Substitutions in a nanobody modelled against a DUF3168 domain-containing protein

The target was a DUF3168 domain-containing protein, a member of a family named as a domain of unknown function. Structures and outcomes alike were computed: each verdict condenses how a structure prediction model viewed the interface, and none is a laboratory result.

Target sequence: MKKTVGQGKQWIFELLNQGNIKSTINGLLYKDRRPAGSTKEDIVINSLPMTNDFLQDGVFNVNCYVPMLSIKENGITQNVPNAPREEAITQAVYPLLENIFRPQFNLTVVNHSTFEEVEEKATYVNFRINLKAYNN

The modelled site lay mostly on β-strands, including Asn46, Ser47, Val59, Asn61, Ser113, Phe115, Glu116, Glu117, Tyr124 and Arg128. Loops contributed Arg34, Leu48, Pro49, Thr51 and Asn52. The surface was therefore mixed, with hydrophobic patches around Pro49 and Phe115, acidic residues at Glu116 and Glu117, and a basic one at Arg128.

The binder was a nanobody of 116 residues, numbered sequentially rather than by an antibody scheme.

Starting design: EVKLVESGGGLVQPGGSLRLSCAASGSIFRLANMGWYRQTPGKQRDLVADILRDGFALYGDSVKGRFTISRDNTKNTVYLQMNSLKPEDTAVYYCYGQGAFGGDYWGQGTQVTVSS

Co-folded model of the target and the binder:
């Protein structure tokens, strides 16, 4: 049976949702993009492009957004990463995605790192995922 | 609007080297990842390499050890250093970028030909 990138996104979505990640974050779980201007702890699932008709080995991203803290020091406002929230969300998400074995697919987390989106006043924790899909 | 413009393609002999460049323009460089795909006539585009902003890179199996992807975030540019080129590397190479808030962006492609 053929598997698609859309199926891969849905499997990752279901793993996070079944892990009750929505009780940990104050935002929502999305495929592909979050609402413009969101100031919430959203999670976005997307993939590297695949031009094949079906999924065998795919690379996916799980991006966990964390608003920066606004602090004032010597009269100057600065936006700084919220490292405790980044760590808390990382610890909640990582076990839901690492070394997942299912009859139809397997997942492996191949990397995770944190990046800044300064203009959006947010950081995001990126989980880079290898997904192997099986035909039965 | 983000635009991706490739350069550096051309004709090279087997065993030679080329360096591809891809400049992002049109808006502030906000791509989460950038990469290179290649396509031969009658085949689908294949991943060559992908790189995150911190330099974490992935490579297609056929190019590991021969190709190196890098990015310069201050110049909004991604590079592909291609060494030990083989006739099988002949393809149109496409720059690719993925937005941090969504969206896929493709360049127009640059031809690489490895031939005697």
């Amino acid at each position: 049976m053929k598997k698609t990138v859309g199926q891969g996104k849905q499997w990752i979505f279901e793993l996070l949702n079944q892990g009750n990640i929505k009780s940990t974050i104050n935002g929502l779980l999305y495929k592909d993009r979050r609402p413009a201007g969101s100031t919430k702890e959203d999670i976005v699932i997307n993939s590297l492009p695949m031009t094949n008709d079906f999924l065998q080995d795919g690379v996916f991203n799980v991006n966990c957004y964390v608003p920066m803290l606004s602090i004032k020091e010597n009269g100057i406002t600065q936006n700084v990463p919220n490292a405790p929230r980044e760590e808390a969300i990382t610890q909640a998400v990582y076990p839901l995605l690492e070394n997942i074995f299912r009859p139809q697919f397997n997942l492996t987390v191949v990397n995770h790192s944190t990046f800044e989106e300064v203009e959006e006043k947010a950081t995001y924790v990126n989980f880079r995922i290898n997904l192997k899909a099986y035909n039965n | 609007e983000v635009k991706l413009v490739e350069s550096g393609g051309g004709l090279v002999q087997p065993g030679g080297s080329l360096r591809l460049s891809c400049a992002a323009s049109g808006s502030i460089f906000r791509l989460a990842n950038m990469g290179w795909y290649r396509q031969t006539p009658g085949k689908q585009r294949d991943l060559v390499a992908d790189i995150l902003r911190d330099g974490f890179a992935l490579y297609g199996d056929s190019v590991k050890g021969r190709f190196t992807i890098s990015r310069d975030n201050t110049k909004n540019t991604v590079y592909l250093q291609m060494n030990s080129l083989k006739p099988e590397d002949t393809a149109v190479y496409y720059c690719y970028g993925q937005g941090a808030f969504g969206g896929d962006y493709w360049g127009q492609g640059t031809q690489v030909t490895v031939s005697s």

In its predicted pose, CDR2 carried much of the interface. Binder Asp50 formed a salt bridge with target Arg128, Arg53 formed one with Glu117, and Asp54 hydrogen-bonded to Ser113. In CDR3, Tyr96 packed on Pro49 and Gln98 hydrogen-bonded to Asn61 and the backbone of Ser47. Framework residues Tyr37, Gln44, Arg45 and Trp106 lined the Pro49 to Asn52 loop. This design was the first baseline.

Trial 1. The substitutions N33Y/D54L/G102A were strongly disfavored by the calculation, and the baseline was kept. Asn33 in CDR1 had only grazed target Leu48 and Arg128, and Gly102 in CDR3 had no steady contact. Asp54 in CDR2 had hydrogen-bonded to Ser113 and packed on Phe115. The triple variant gave no reliable pose. Leucine cannot replace that hydrogen bond, which may have contributed, but the three changes were not separated.

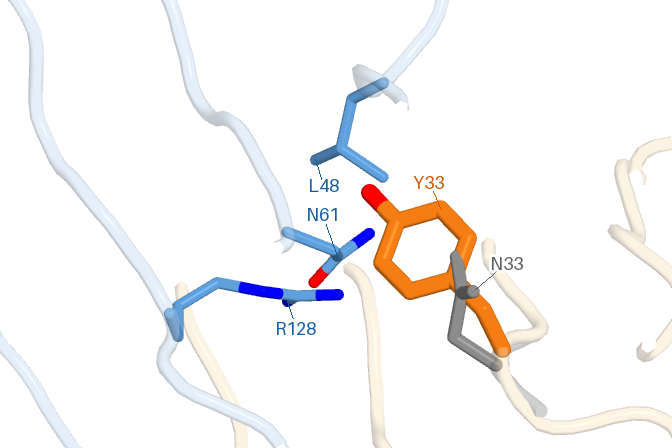
Close-up of N33Y laid onto the earlier pose, near target Leu48, Asn61 and Arg128, with the old side chain gray, the new one orange and target residues blue. In every panel, a dashed line is a polar contact in that particular model; the text goes by what most predictions agree on, which may be fewer bonds.

Trial 2. Y96D, a single substitution in CDR3, was strongly disfavored by the calculation, so the starting design remained the baseline. Tyr96 had packed against target Pro49; with aspartate the model no longer placed the binder with confidence. The likely reason is that a small charged side chain is a poor substitute for an aromatic ring beside proline.

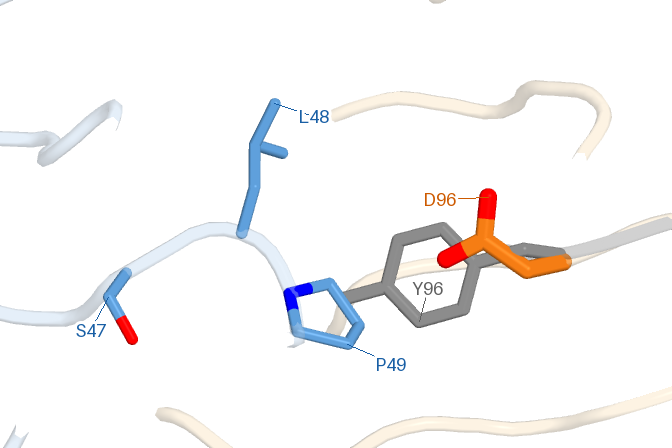
Close-up of Y96D laid onto the earlier pose, with target Ser47, Leu48 and Pro49.

Trial 3. D54L/Y96D paired two CDR changes, and the calculation strongly disfavored the pair; the baseline did not change. The old contacts at stake were the Asp54 hydrogen bond to target Ser113, its packing on Phe115, and the stacking of Tyr96 on Pro49. No dependable pose emerged. Y96D had already failed alone, so this result says little about D54L.

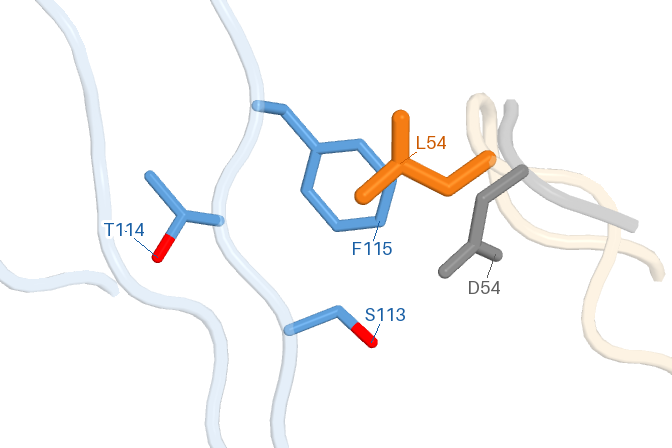
Close-up of D54L laid onto the earlier pose, with target Ser113, Thr114 and Phe115.

Trial 4. R30G/N33R, both in CDR1, came out strongly disfavored by the calculation and were not carried forward. Arg30 had made no steady contact, while Asn33 had lightly touched target Leu48 and Arg128. The variant had no trustworthy pose. Arginine at 33 would bring positive charge towards Arg128, a plausible source of repulsion, though R30G was changed at the same time.

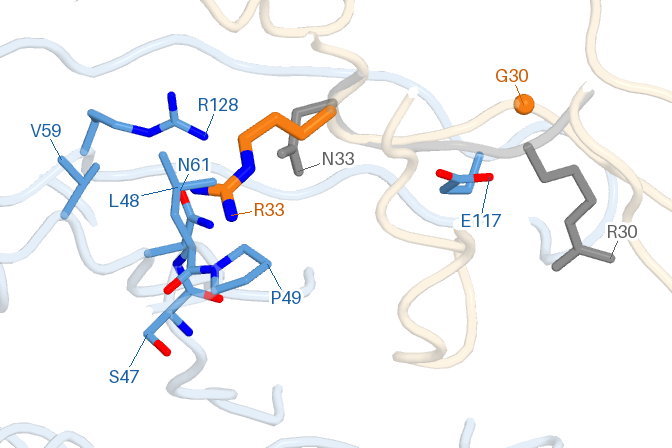
Close-up of N33R and R30G laid onto the earlier pose, with target residues including Leu48, Asn61, Glu117 and Arg128.

Trial 5. With I28Y/D54V, the outcome was again strongly disfavored by the calculation, and the baseline stood. Ile28 in CDR1 had made only slight contact with target Glu119, whereas Asp54 had bonded to Ser113 and packed on Phe115. The model reached no firm placement. Valine, being nonpolar, could not restore the bond to Ser113, but the part played by I28Y is unresolved.

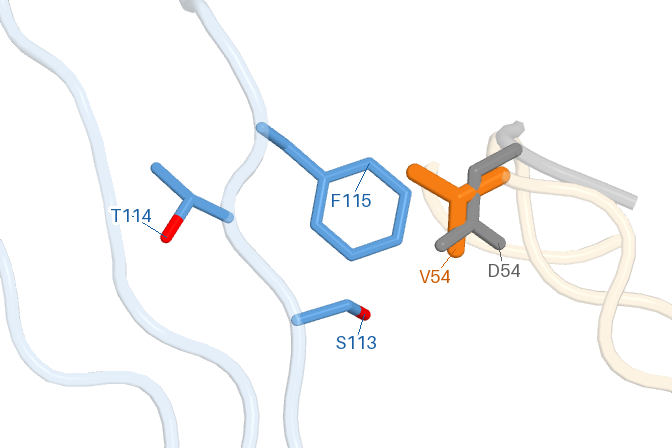
Close-up of D54V with target Ser113, Thr114 and Phe115.

Trial 6. R53N, tested alone in CDR2, was strongly disfavored by the calculation; the starting design stayed in place. Arg53 had been the busiest residue of the loop, with a salt bridge to target Glu117, hydrogen bonds to Tyr124 and the backbone of Glu116, and packing on Phe115. The variant lost any confident pose. Asparagine is shorter and uncharged, so it probably could not serve this acidic patch.

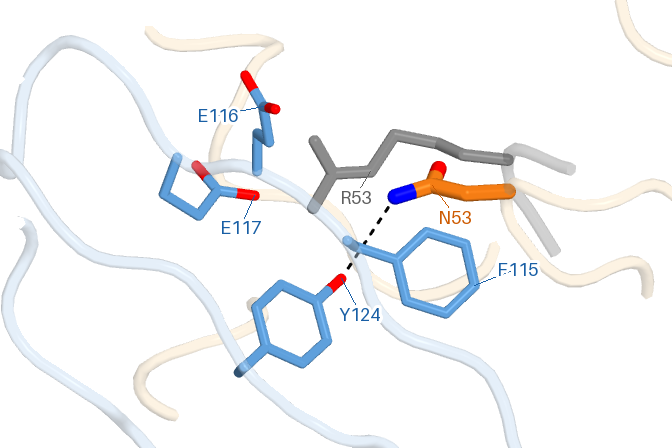
Close-up of R53N with target Phe115, Glu116, Glu117 and Tyr124.

Trial 7. R53N/L58W/A100S was strongly disfavored by the calculation, leaving the baseline as before. Besides the Arg53 contacts, the design had Leu58 of CDR2 packing on target Val59 and Arg128, and Ala100 of CDR3 lightly meeting Tyr65 and Glu117. The predicted placement was unreliable. The loss of charge at 53 is sufficient to account for this, given the single change, so L58W and A100S remain unjudged.

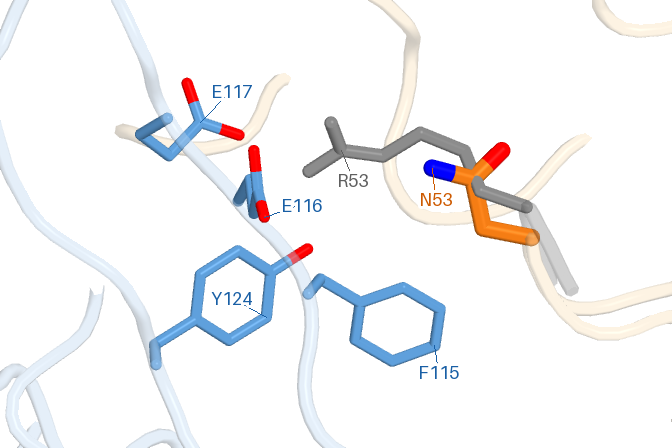
Close-up of R53N from the triple variant, with target Phe115, Glu116, Glu117 and Tyr124.

Trial 8. The single CDR3 substitution Q98H was strongly disfavored by the calculation and was dropped. Gln98 had hydrogen-bonded through its side chain to target Asn61 and to the backbone of Ser47. With histidine, the model found no pose it could trust. Histidine is also polar, but its ring has a different shape and may not have met both partners.

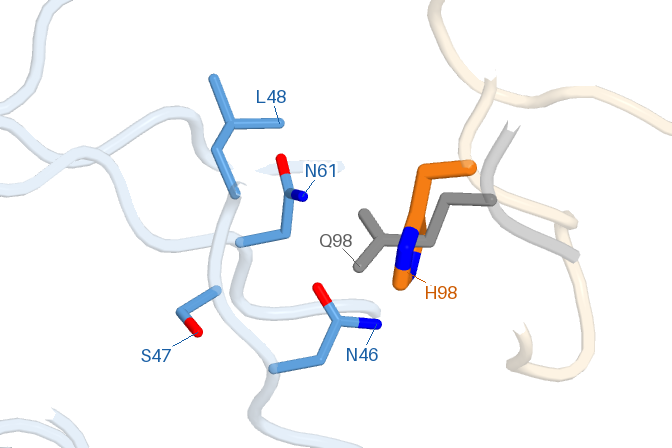
Close-up of Q98H with target Asn46, Ser47, Leu48 and Asn61.

Trial 9. R30K/R53N/L58I was strongly disfavored by the calculation, and the starting design was still the baseline. Arg30 had lacked steady contact, Arg53 had engaged target Glu117 and its neighbors, and Leu58 had packed on Val59 and Arg128. Confidence in the pose disappeared. R53N again offers a sufficient explanation, so neither R30K nor L58I can be assessed.

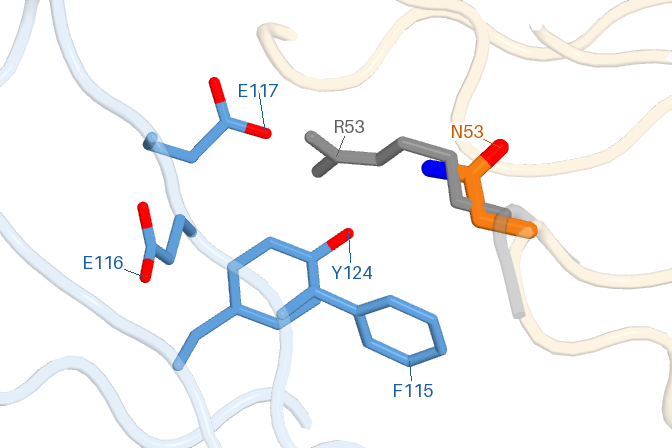
Close-up of R53N from the variant with R30K and L58I, showing target Phe115, Glu116, Glu117 and Tyr124.

Trial 10. I28L/F29S/L58T was favored by the calculation and became the new baseline. In CDR1, Leu28 lost the slight contact with target Glu119, and position 29 had no steady contact before or after. In CDR2, Thr58 still packed on Val59 and added a hydrogen bond to Arg128, while the backbone hydrogen bond from Arg45 to Thr51 was lost. A polar side chain beside Arg128 may have helped, but the trial does not isolate L58T.

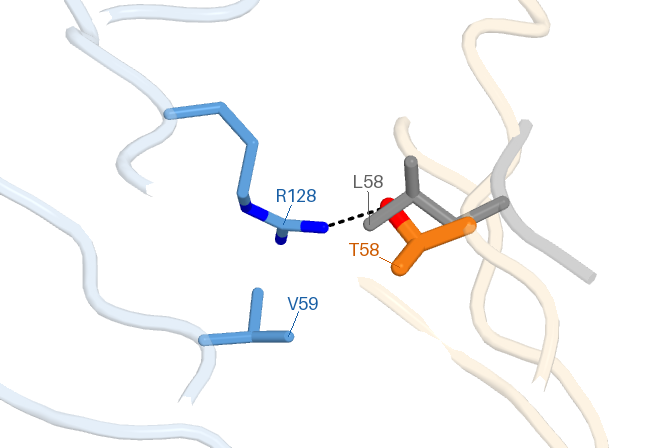
Close-up of L58T with target Val59 and Arg128.

Trial 11. L52I/D54N, made on that new baseline, was favored by the calculation and was carried forward in turn. Position 52 moved its packing from target Arg128 to Phe115. Asn54 kept both the hydrogen bond to Ser113 and the packing on Phe115. Elsewhere, the Arg45 backbone bond to Thr51 returned, Ala100 packed on Tyr124, and Phe101 packed on Arg34. Asparagine stays polar while shedding a negative charge near Glu116 and Glu117, a possible benefit that cannot be separated from L52I.

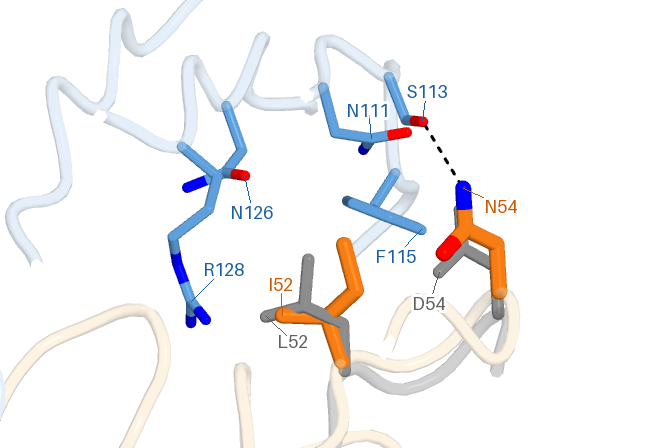
Close-up of L52I and D54N with target Asn111, Ser113, Phe115, Asn126 and Arg128.

Trial 12. S29Y/N33Y, two tyrosines in CDR1, was strongly disfavored by the calculation, and the Trial 11 design remained the baseline. Ser29 had brushed target Glu117, and Asn33 had lightly touched Leu48, Asn61 and Arg128. No convincing pose was returned. Added bulk may have been hard to fit here, although the share of each tyrosine is unknown.

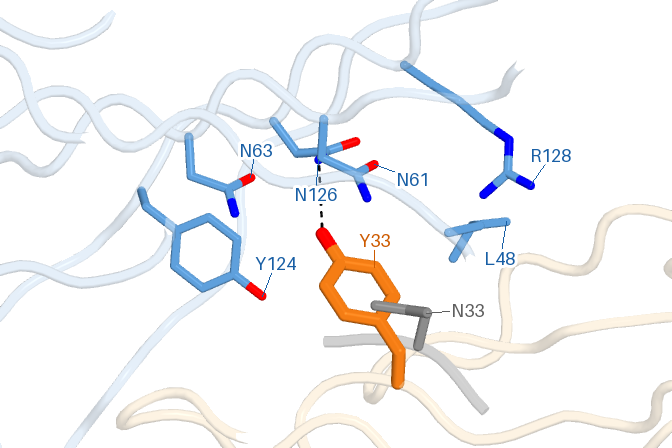
Close-up of N33Y with target residues including Leu48, Asn61, Tyr124 and Arg128.

Trial 13. N33R/N54S was strongly disfavored by the calculation, with no change of baseline. Asn33 had made light contacts with target Leu48, Asn61 and Arg128; Asn54 had hydrogen-bonded to Ser113 and packed on Phe115. The pose became uncertain. Like charges at binder position 33 and target Arg128 may have clashed, but the smaller serine at 54 could also have mattered.

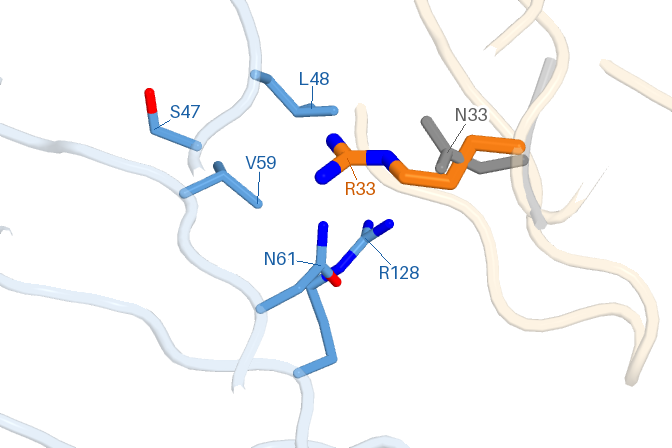
Close-up of N33R laid onto the earlier pose, with target Ser47, Leu48, Val59, Asn61 and Arg128.

Trial 14. D50Q/R53Y/Y96F was strongly disfavored by the calculation, and the baseline again held. Asp50 had paired with target Arg128, Arg53 had paired with Glu117, and Tyr96 had only skimmed Leu48. The model could not settle the complex. Glutamine and tyrosine are both neutral, so two salt bridges were forfeited together, the probable cause; Y96F cannot be judged from this.

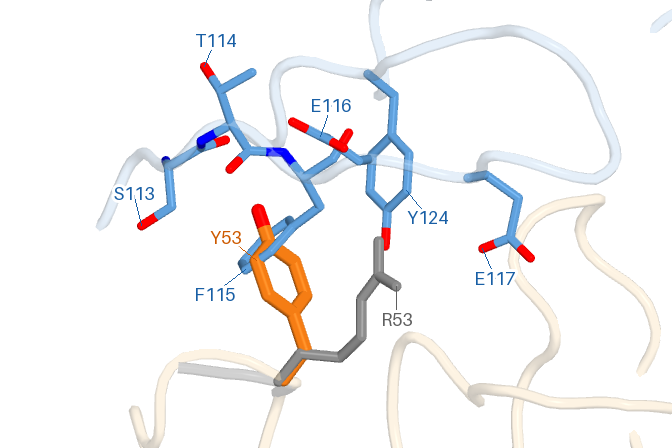
Close-up of R53Y laid onto the earlier pose, with target residues including Phe115, Glu116, Glu117 and Tyr124.

Trial 15. G99R, a lone CDR3 substitution, was strongly favored by the calculation and became the baseline. Gly99 had made no steady contact, and Arg99 only grazed target Asn46. Around it, Gln44 gained hydrogen bonds to the backbones of Thr51 and Asn52, and the backbone bond of Ala100 moved from Tyr65 to Asn63. Phe101 gave up packing on Glu117 and Glu120. The direct contacts of Arg99 do not explain so large a gain.

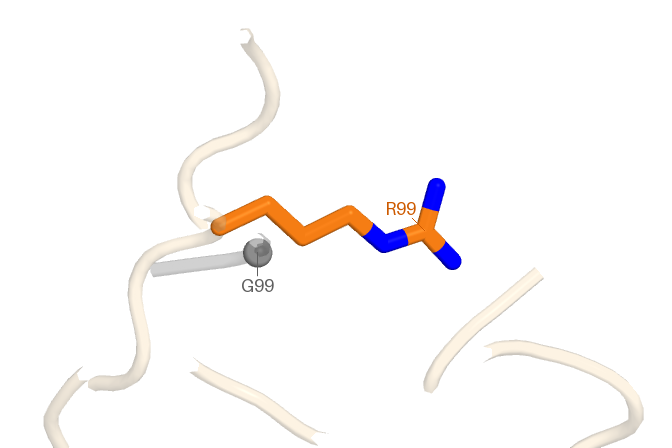
Close-up of G99R, with no target residue close enough to be drawn.

The Trial 15 design was the overall best, strongly favored by the calculation over the starting design. It carried I28L/F29S/L52I/D54N/L58T/G99R.

Final design: EVKLVESGGGLVQPGGSLRLSCAASGSLSRLANMGWYRQTPGKQRDLVADIIRNGFATYGDSVKGRFTISRDNTKNTVYLQMNSLKPEDTAVYYCYGQRAFGGDYWGQGTQVTVSS

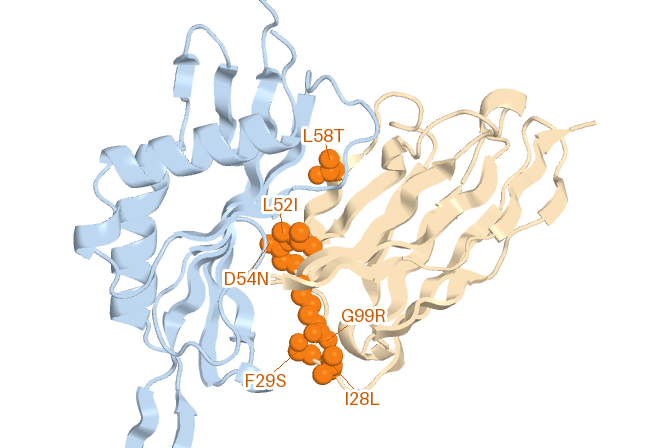
The whole final complex, target pale blue and binder pale orange, with side chains that differ from the start shown as orange spheres.

What this target wants from a binder, as far as the predictions go, is complementary charge on CDR2. They favored a long, positively charged side chain at 53, facing Glu117; every replacement tried there failed, and asparagine failed alone. An acidic residue at 50 suited Arg128, though its only replacement was tested in company. Position 54 appeared to need a polar group that reaches Ser113: asparagine was accepted alongside L52I, while leucine, valine and serine appeared only in disfavored combinations. Threonine at 58 looked suitable near Arg128, with the same caution about shared credit.

In CDR3, the predictions favored an aromatic residue at 96 beside Pro49, and certainly not aspartate. They favored glutamine at 98, and arginine at 99 for reasons the contacts leave open. Phe101 was unchanged throughout and in the final model packed among Arg34, Val44, Asn63, Cys64, Tyr65 and Tyr124, which suggests keeping a large aromatic side chain there. At 33, tyrosine and arginine both failed, always with other changes, so the modest asparagine was the safer choice.